# A nanobody against a CheC domain protein

A protein surface built largely of strands and loops poses a double problem. Its backbone groups need hydrogen-bond partners to replace water, while the side chains between them need a cover of matching shape. The site considered here, on a CheC domain protein from Sediminispirochaeta, adds a positive charge from a nearby helix.

Target sequence: MINGHLSLFKQAFEEVLHEIGFADLTYKAAPEMNPPSEAVATIGITGDIQGFLLLRSDTKSLVAFISKVLANMGMEESEESFGNFQREAFGEILNQLSGRSVMLLADHGFECDITPPTLLIGANISYDIRALDDFLNQDISGGFGKINIFVGIKKAKEWSKKS

Starting nanobody (VHH): EVQLVESGGGLVRAGGSLRLSCAASLRTSDLDGKLMGWFRQDPGKEREFVAAIQLLFNIKSYPDSVKGRFTISKDNARNAVYLQMNNLKPEDTAVYYCAVGGDIDPELGEALYWGQGTQVTVSS

Here is the predicted structure of the unmutated complex.
Amino acid sequence: MINGHLSLFKQAFEEVLHEIGFADLTYKAAPEMNPPSEAVATIGITGDIQGFLLLRSDTKSLVAFISKVLANMGMEESEESFGNFQREAFGEILNQLSGRSVMLLADHGFECDITPPTLLIGANISYDIRALDDFLNQDISGGFGKINIFVGIKKAKEWSKKS
Amino acid sequence: EVQLVESGGGLVRAGGSLRLSCAASLRTSDLDGKLMGWFRQDPGKEREFVAAIQLLFNIKSYPDSVKGRFTISKDNARNAVYLQMNNLKPEDTAVYYCAVGGDIDPELGEALYWGQGTQVTVSS
Repeated sequence: MINGHLSLFKQAFEEVLHEIGFADLTYKAAPEMNPPSEAVATIGITGDIQGFLLLRSDTKSLVAFISKVLANMGMEESEESFGNFQREAFGEILNQLSGRSVMLLADHGFECDITPPTLLIGANISYDIRALDDFLNQDISGGFGKINIFVGIKKAKEWSKKS
Repeated sequence: EVQLVESGGGLVRAGGSLRLSCAASLRTSDLDGKLMGWFRQDPGKEREFVAAIQLLFNIKSYPDSVKGRFTISKDNARNAVYLQMNNLKPEDTAVYYCAVGGDIDPELGEALYWGQGTQVTVSS
């Protein structure tokens, strides 16, 4: 359920977004597995946890989200339309979310690696996701609109209670 | 370093179907974490995005112009990526290129590796 591995992912997301400067985000469970999306960044997780992370959004919310991140970092531009810079920033944000997750997992005895991020842009994104051992599907809302984070665990080394 | 070879093109009447294949010199499992896709180009026009698949998790994307008619898939056993094209129209006539990259975006038209292309001609 939302125990063990998934709670560490959720903790990682909250920590990274707070460090990037977001203070007033609303996190809600998203019941739909495949919400409408126009941009999807994807990172695979390998090792003791086999799974993936998706960062999903419509294009408008994505551009606004990236603009807010830049503003929080004291950088100003600016524009506006979805371009190479926004693609790189979006992938890097997912990379930071995933890296923090792997770091927290390592602190609890799960050694994992992440793949380089990939980015799909398009109106008709579909998923062929098979049965998962567990998943976390969260909508994150703020002034930018809504960004979705999905974590799918296909296989995980047994969570050994903590001793 | 990666070689991509397309096949399956040809002449077909409107409403018909074709299946394009892209064979990679590396196994498709060795390309995990990357995207493969199809682009097409009419003479004198810019290259147009047709379909993409994220190889590790089968996440797929299509433009509106082909949604519901075209399907991309992978087959690790045959080391291939396919594009099933149904209900073909004359405007689908083009050279179809297979591509591999880390990002696939309708506006970029860039990839790490490209195939040489296969011609699809749809007659009315």

All structures here are predictions, and every verdict on binding comes from a computed assessment of the interface, not from measurement. Residues are numbered sequentially along each chain, not by an antibody scheme.

At the start, the binder's CDR3 pairs its backbone with target L119, while CDR2 reaches target T42, F52 and S126. Each round alters the baseline, the best design so far.

## CDR2 and the rim of the site

Round 1 makes Q54R and E107D, and predicted affinity falls. Binder Q54 originally rests against target T42, whereas E107 has no steady partner. The variant cannot be placed reliably, so its contacts are unknown. A long, charged arginine may fit poorly beside T42, but the changes are not tested separately.

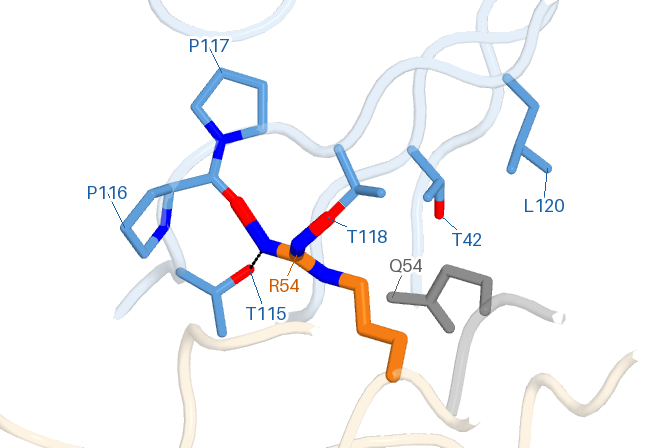
Q54R near target T42, T118 and L120, with the old side chain gray, the new one orange and target residues blue. These views use one predicted model apiece and draw its polar contacts as dashes; the text counts only contacts that most of the models share.

With L56R and S61R in round 2, the design is predicted to bind worse. In the baseline, binder L56 grazes target G44 and T115, and S61 grazes N124 and I125. Again the model finds no trustworthy pose, leaving crowding by the arginines as only a guess.

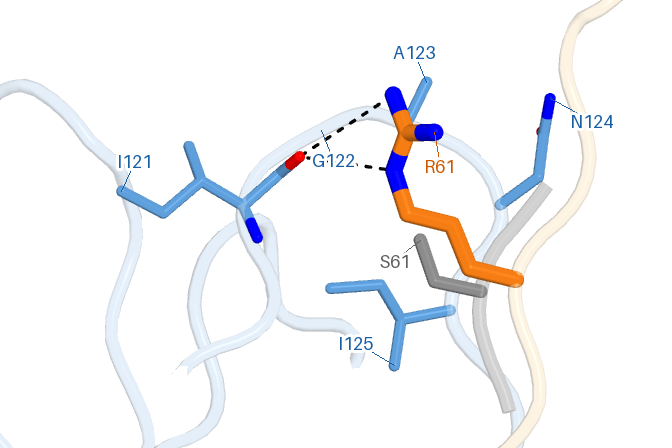
S61R beside target A123, N124 and I125.

Round 3 combines K60T with D105Y, and predicted affinity holds about level. Binder position 60 keeps its main-chain hydrogen bond to target S126. Y105 lies against target R87 and I121 but gives up the aspartate's salt bridge to R87. Binder E107 forms one instead, which may compensate. The starting design remains the baseline.

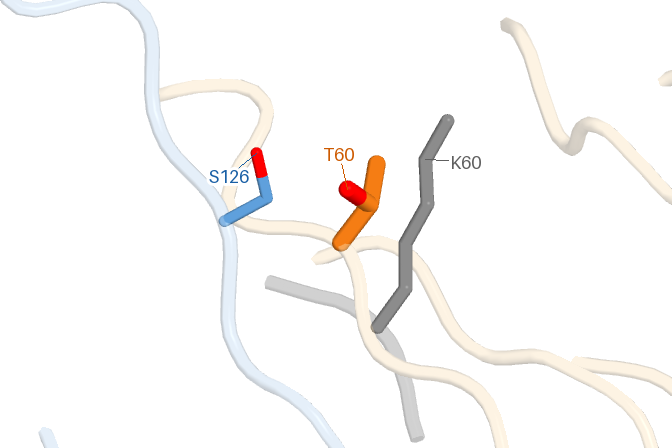
K60T beside target S126.

K34R, in round 4, leaves predicted binding essentially unchanged and is not kept. The binder's lysine only brushes target T118, and the arginine finds no lasting contact, as expected of a peripheral position.

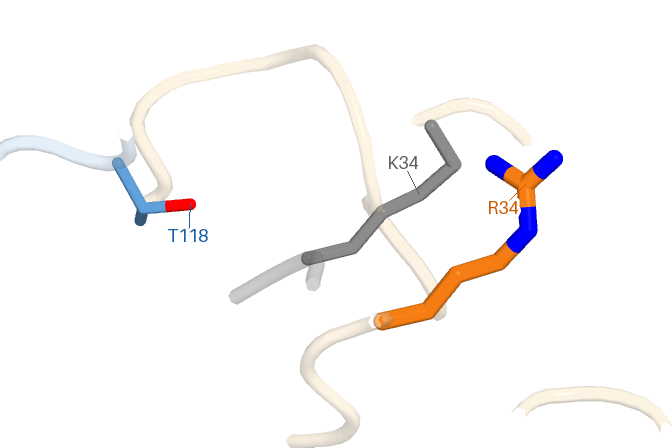
K34R near target T118.

## The strand edge and the neighboring sheet face

Round 5 introduces D103V, which is predicted to bind better and enters the baseline. Both side chains lie against target L119, but valine offers this leucine a nonpolar surface in place of a charge that is costly to strip of water. Valine also favors an extended backbone, which may help binder I104 make its new contact with target L120.

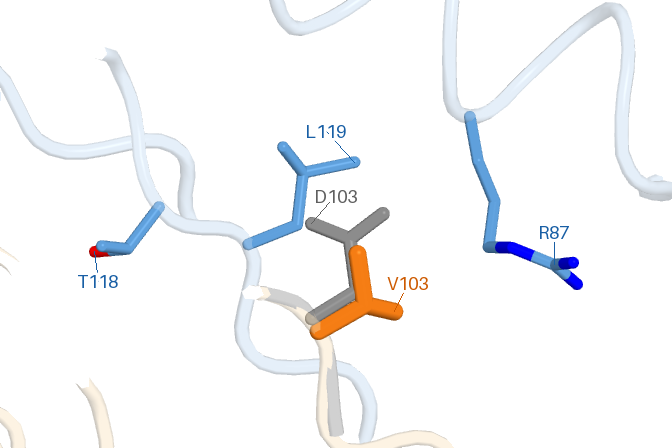
D103V among target R87, T118 and L119.

Round 6 brings P106V and L108N, and predicted affinity rises sharply. The binder's proline, only lightly in contact with target I121, has no backbone NH to donate. Valine has one, and now hydrogen-bonds to the I121 main chain while resting on target G122. Binder position 108, meanwhile, largely withdraws from target R87. Extended strand pairing is a plausible cause, though neither change is isolated. Both are carried forward.

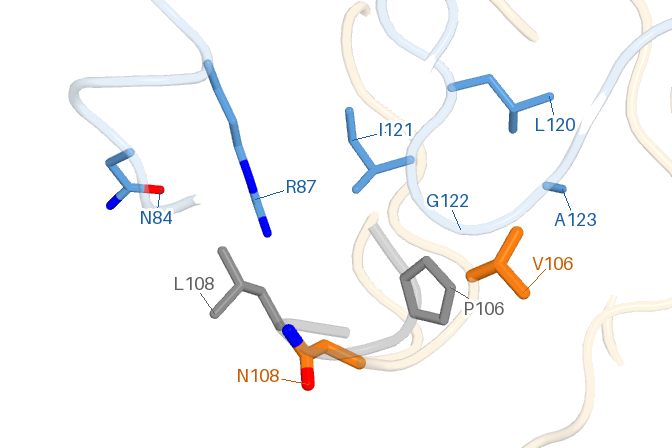
P106V and L108N near target R87, I121 and G122.

After F57I and V106T in round 7, the design is expected to be a much stronger binder and becomes the baseline. Like the phenylalanine, binder I57 covers target G44 and F52, but it trades G51 for T42, and its backbone bonds to target K154. Binder T106 keeps valine's branched shape and main-chain pairing, touches target L120, and adds a hydroxyl bond to the I121 backbone. Elsewhere, binder Q54 gains a hydrogen bond to target T118, and K60 switches its backbone partner from target S126 to D128. Either change, or both, may be responsible.

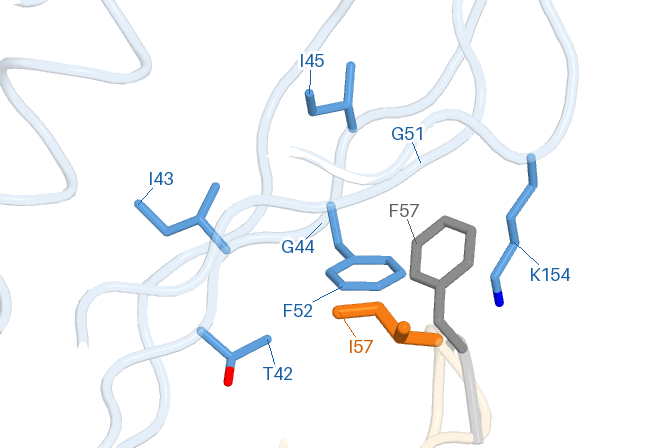
F57I against target T42, G44, F52 and K154.

Round 8 pairs I59A with D105Y, and predicted affinity drops steeply. Binder I59 spans target F52 and Y127, while alanine reaches only Y127. Y105 contacts target F82, R87 and I121 but cannot form a salt bridge, and the whole pose shifts. Since D105Y was tolerated in round 3, suspicion falls on the lost bulk at 59, although that round had a different baseline and partner change.

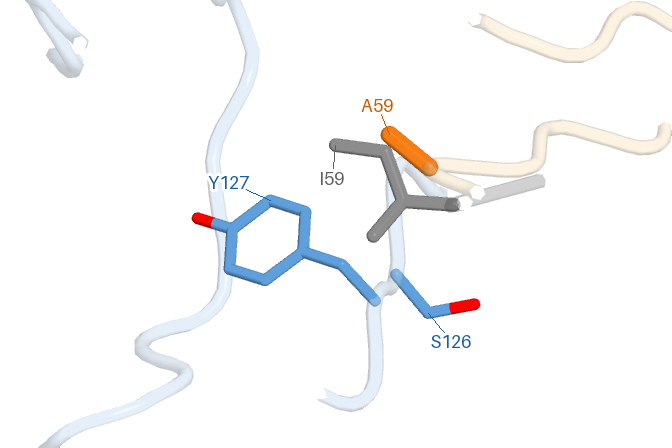
I59A near target S126 and Y127, with the old binder laid onto the new pose.

The round 9 design, with V103P and I104L, is predicted to bind far worse. Binder L104 preserves the isoleucine's backbone bonds to target L119 and I121 and its contact with L120. P103, however, only skims L119, and binder G102 loses its backbone bond to that residue. Proline probably distorts the paired strand, though leucine may share the blame.

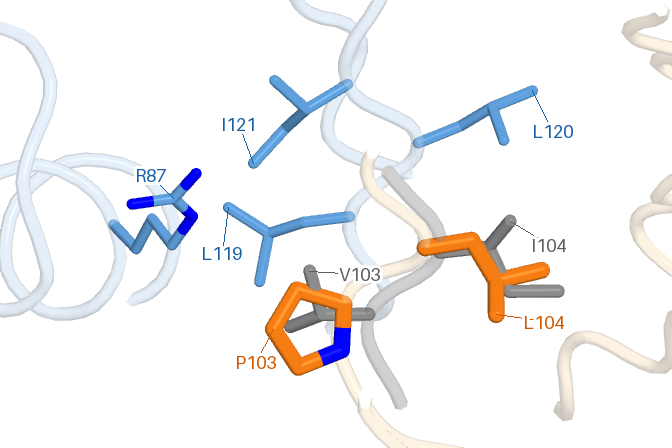
V103P and I104L along target L119, L120 and I121.

In round 10, L35A alone yields what is expected to be a much weaker binder. This CDR1 leucine covers target T118, L119 and L120, and alanine hardly reaches them. The pose shifts, breaking the bonds from binder Q54 to target T118 and from binder I57 to target K154. Leucine's bulk appears both to bury the strand and to position CDR2.

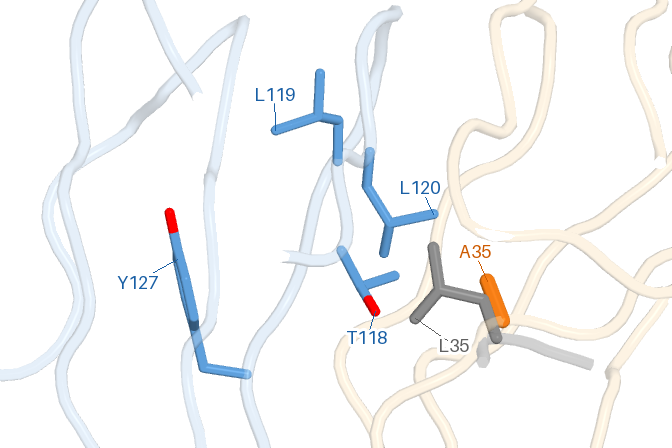
L35A facing target T118, L119 and L120.

## CDR3 along the target strand

Predicted affinity falls a long way with T106F and E110T in round 11. Binder F106 retains main-chain pairing with target I121 but loses the hydroxyl bond and the contact with L120. At binder position 110, threonine abandons the glutamate's salt bridge to target R87. Either loss could matter.

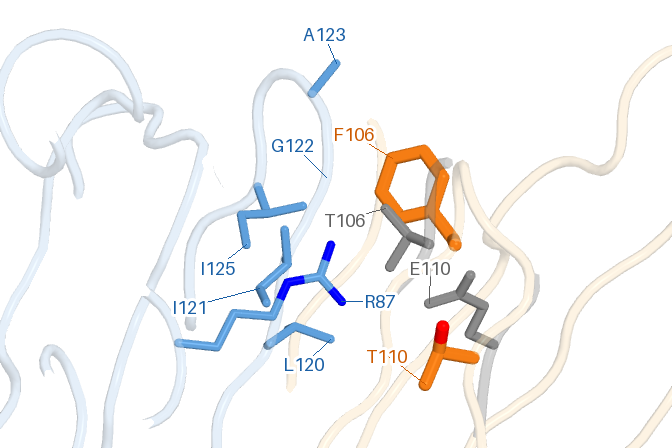
T106F and E110T near target R87, L120 and I121.

Round 12 tries G102D, with no appreciable change in predicted binding, and the baseline stands. Aspartate makes the same main-chain bond to target L119 as glycine does, which suggests that this binder position works mainly through its backbone.

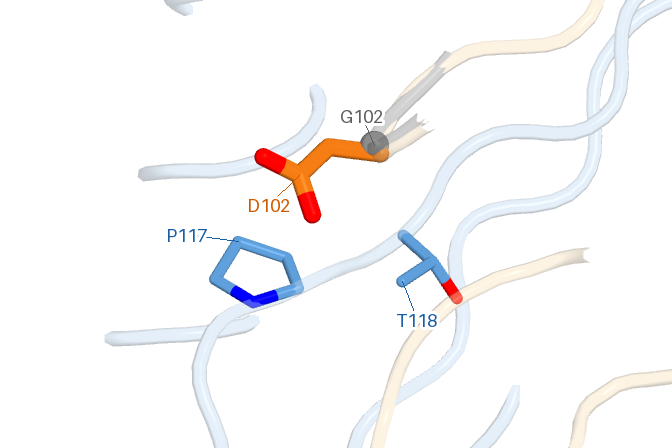
G102D near target P117 and T118.

K60F and T106W make round 13 a weaker predicted binder. Binder position 60 returns its backbone bond from target D128 to S126. W106 still pairs with target I121, but lacks threonine's hydroxyl bond and L120 contact. Binder I57 and I59 also lose their holds on target K154 and F52, respectively, so the cost may arise in either loop.

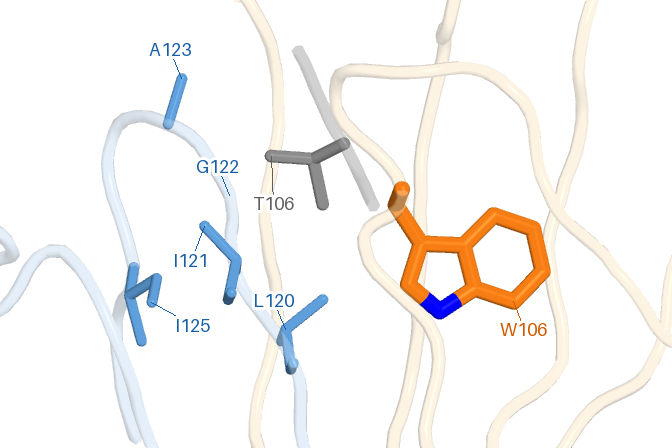
T106W beside target L120, I121 and G122.

## Side-chain shape across the three loops

Round 14 makes I59L and E107L, and the design is predicted to bind about as well as the baseline, which is retained. Binder L59 still spans target F52 and Y127 and also reaches I129. L107 lies against target G122 and A123 just as glutamate does. Similar bulk seems sufficient at 59, and charge seems dispensable at 107.

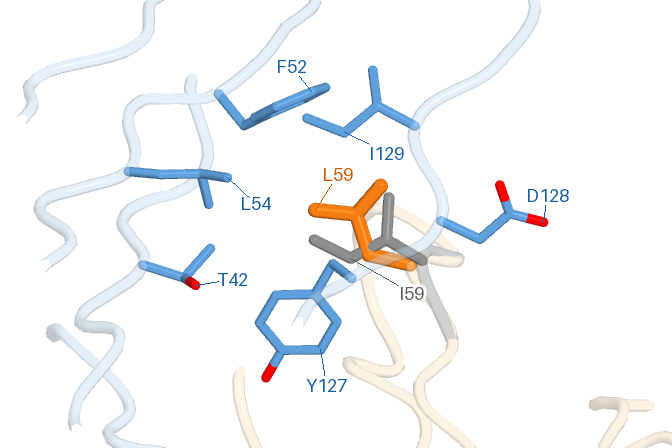
I59L among target F52, Y127 and I129.

With L35F and Q54N in round 15, predicted affinity declines. Binder F35 covers the same target stretch as leucine, T118 to L120, and extends to T42. The shorter N54 hydrogen-bonds to target T42 instead of T118, and CDR2 loses its bonds to target K154 and D128. The larger ring, the shorter amide or both may unsettle that loop.

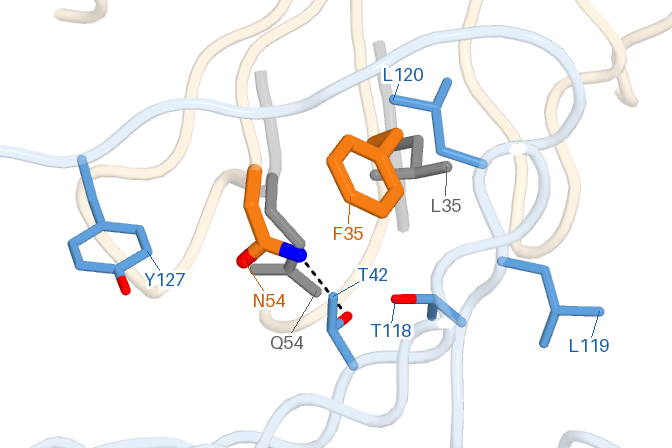
L35F and Q54N near target T42, T118 and L120.

Round 16 couples L35F with Q54M, and the design is predicted to bind much worse than the baseline. Binder F35 again covers target T118 to L120. M54 touches target T42 and T118 but loses glutamine's hydrogen bond, and binder I59 leaves target F52. Comparison with round 15 suggests that a polar amide suits these threonines better than methionine does. The effect of L35F alone remains unknown.

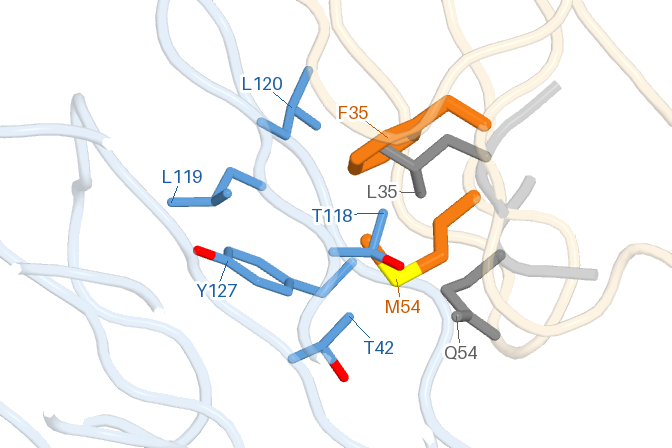
L35F and Q54M near target T42, T118 and L120.

Round 17 tests T106F by itself, and predicted affinity falls markedly. Binder F106 touches target L120 and pairs with the I121 main chain, but has no hydroxyl to bond there. Losing that bond, or accommodating a ring in place of a small branched side chain, probably explains the result. This change could therefore account for round 11 without E110T.

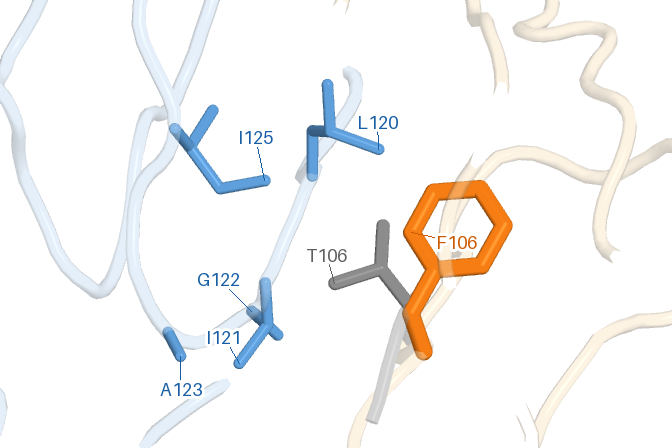
T106F beside target L120, I121 and G122.

## The assembled interface

The best design is that of round 7, which differs from the start by F57I, D103V, P106T and L108N. It is predicted to bind far better than the starting nanobody, with a confidently modelled interface.

Final sequence: EVQLVESGGGLVRAGGSLRLSCAASLRTSDLDGKLMGWFRQDPGKEREFVAAIQLLINIKSYPDSVKGRFTISKDNARNAVYLQMNNLKPEDTAVYYCAVGGVIDTENGEALYWGQGTQVTVSS

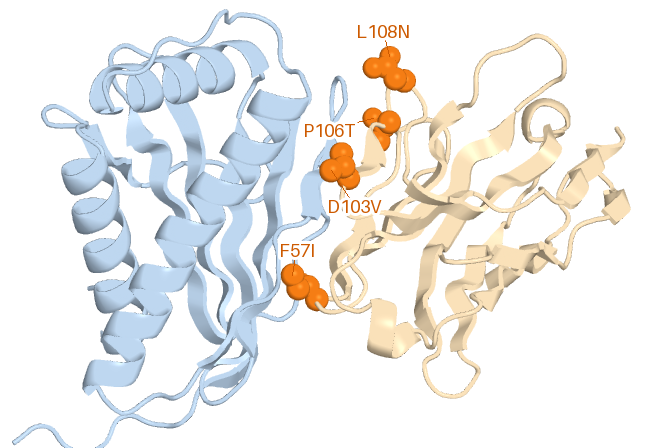
The final complex, with the target pale blue, the binder pale orange and side chains that differ from the start as orange spheres.

The predictions favor a binder whose CDR3 pairs as a strand with target L119 to I121, through the backbone of binder positions 102, 104 and 106. They favor nonpolar valine at 103 and a small, branched side chain at 106, preferably threonine. Binder L35 supplies aliphatic bulk over the same strand.

In CDR2, the favored arrangement has glutamine at 54 bonding to target T118, isoleucine at 57 over target G44 and F52, and isoleucine or leucine at 59 between target F52 and Y127. Binder D105 and E110 complement target R87, though neither is shown to be essential. Binder positions 34, 102 and 107 appear more tolerant.

The clearest things to avoid are shrinking L35 and placing an aromatic ring at 106. On the evidence of paired changes, the predictions also disfavor proline within the paired strand, alanine at 59, methionine at 54 and added arginines in CDR2.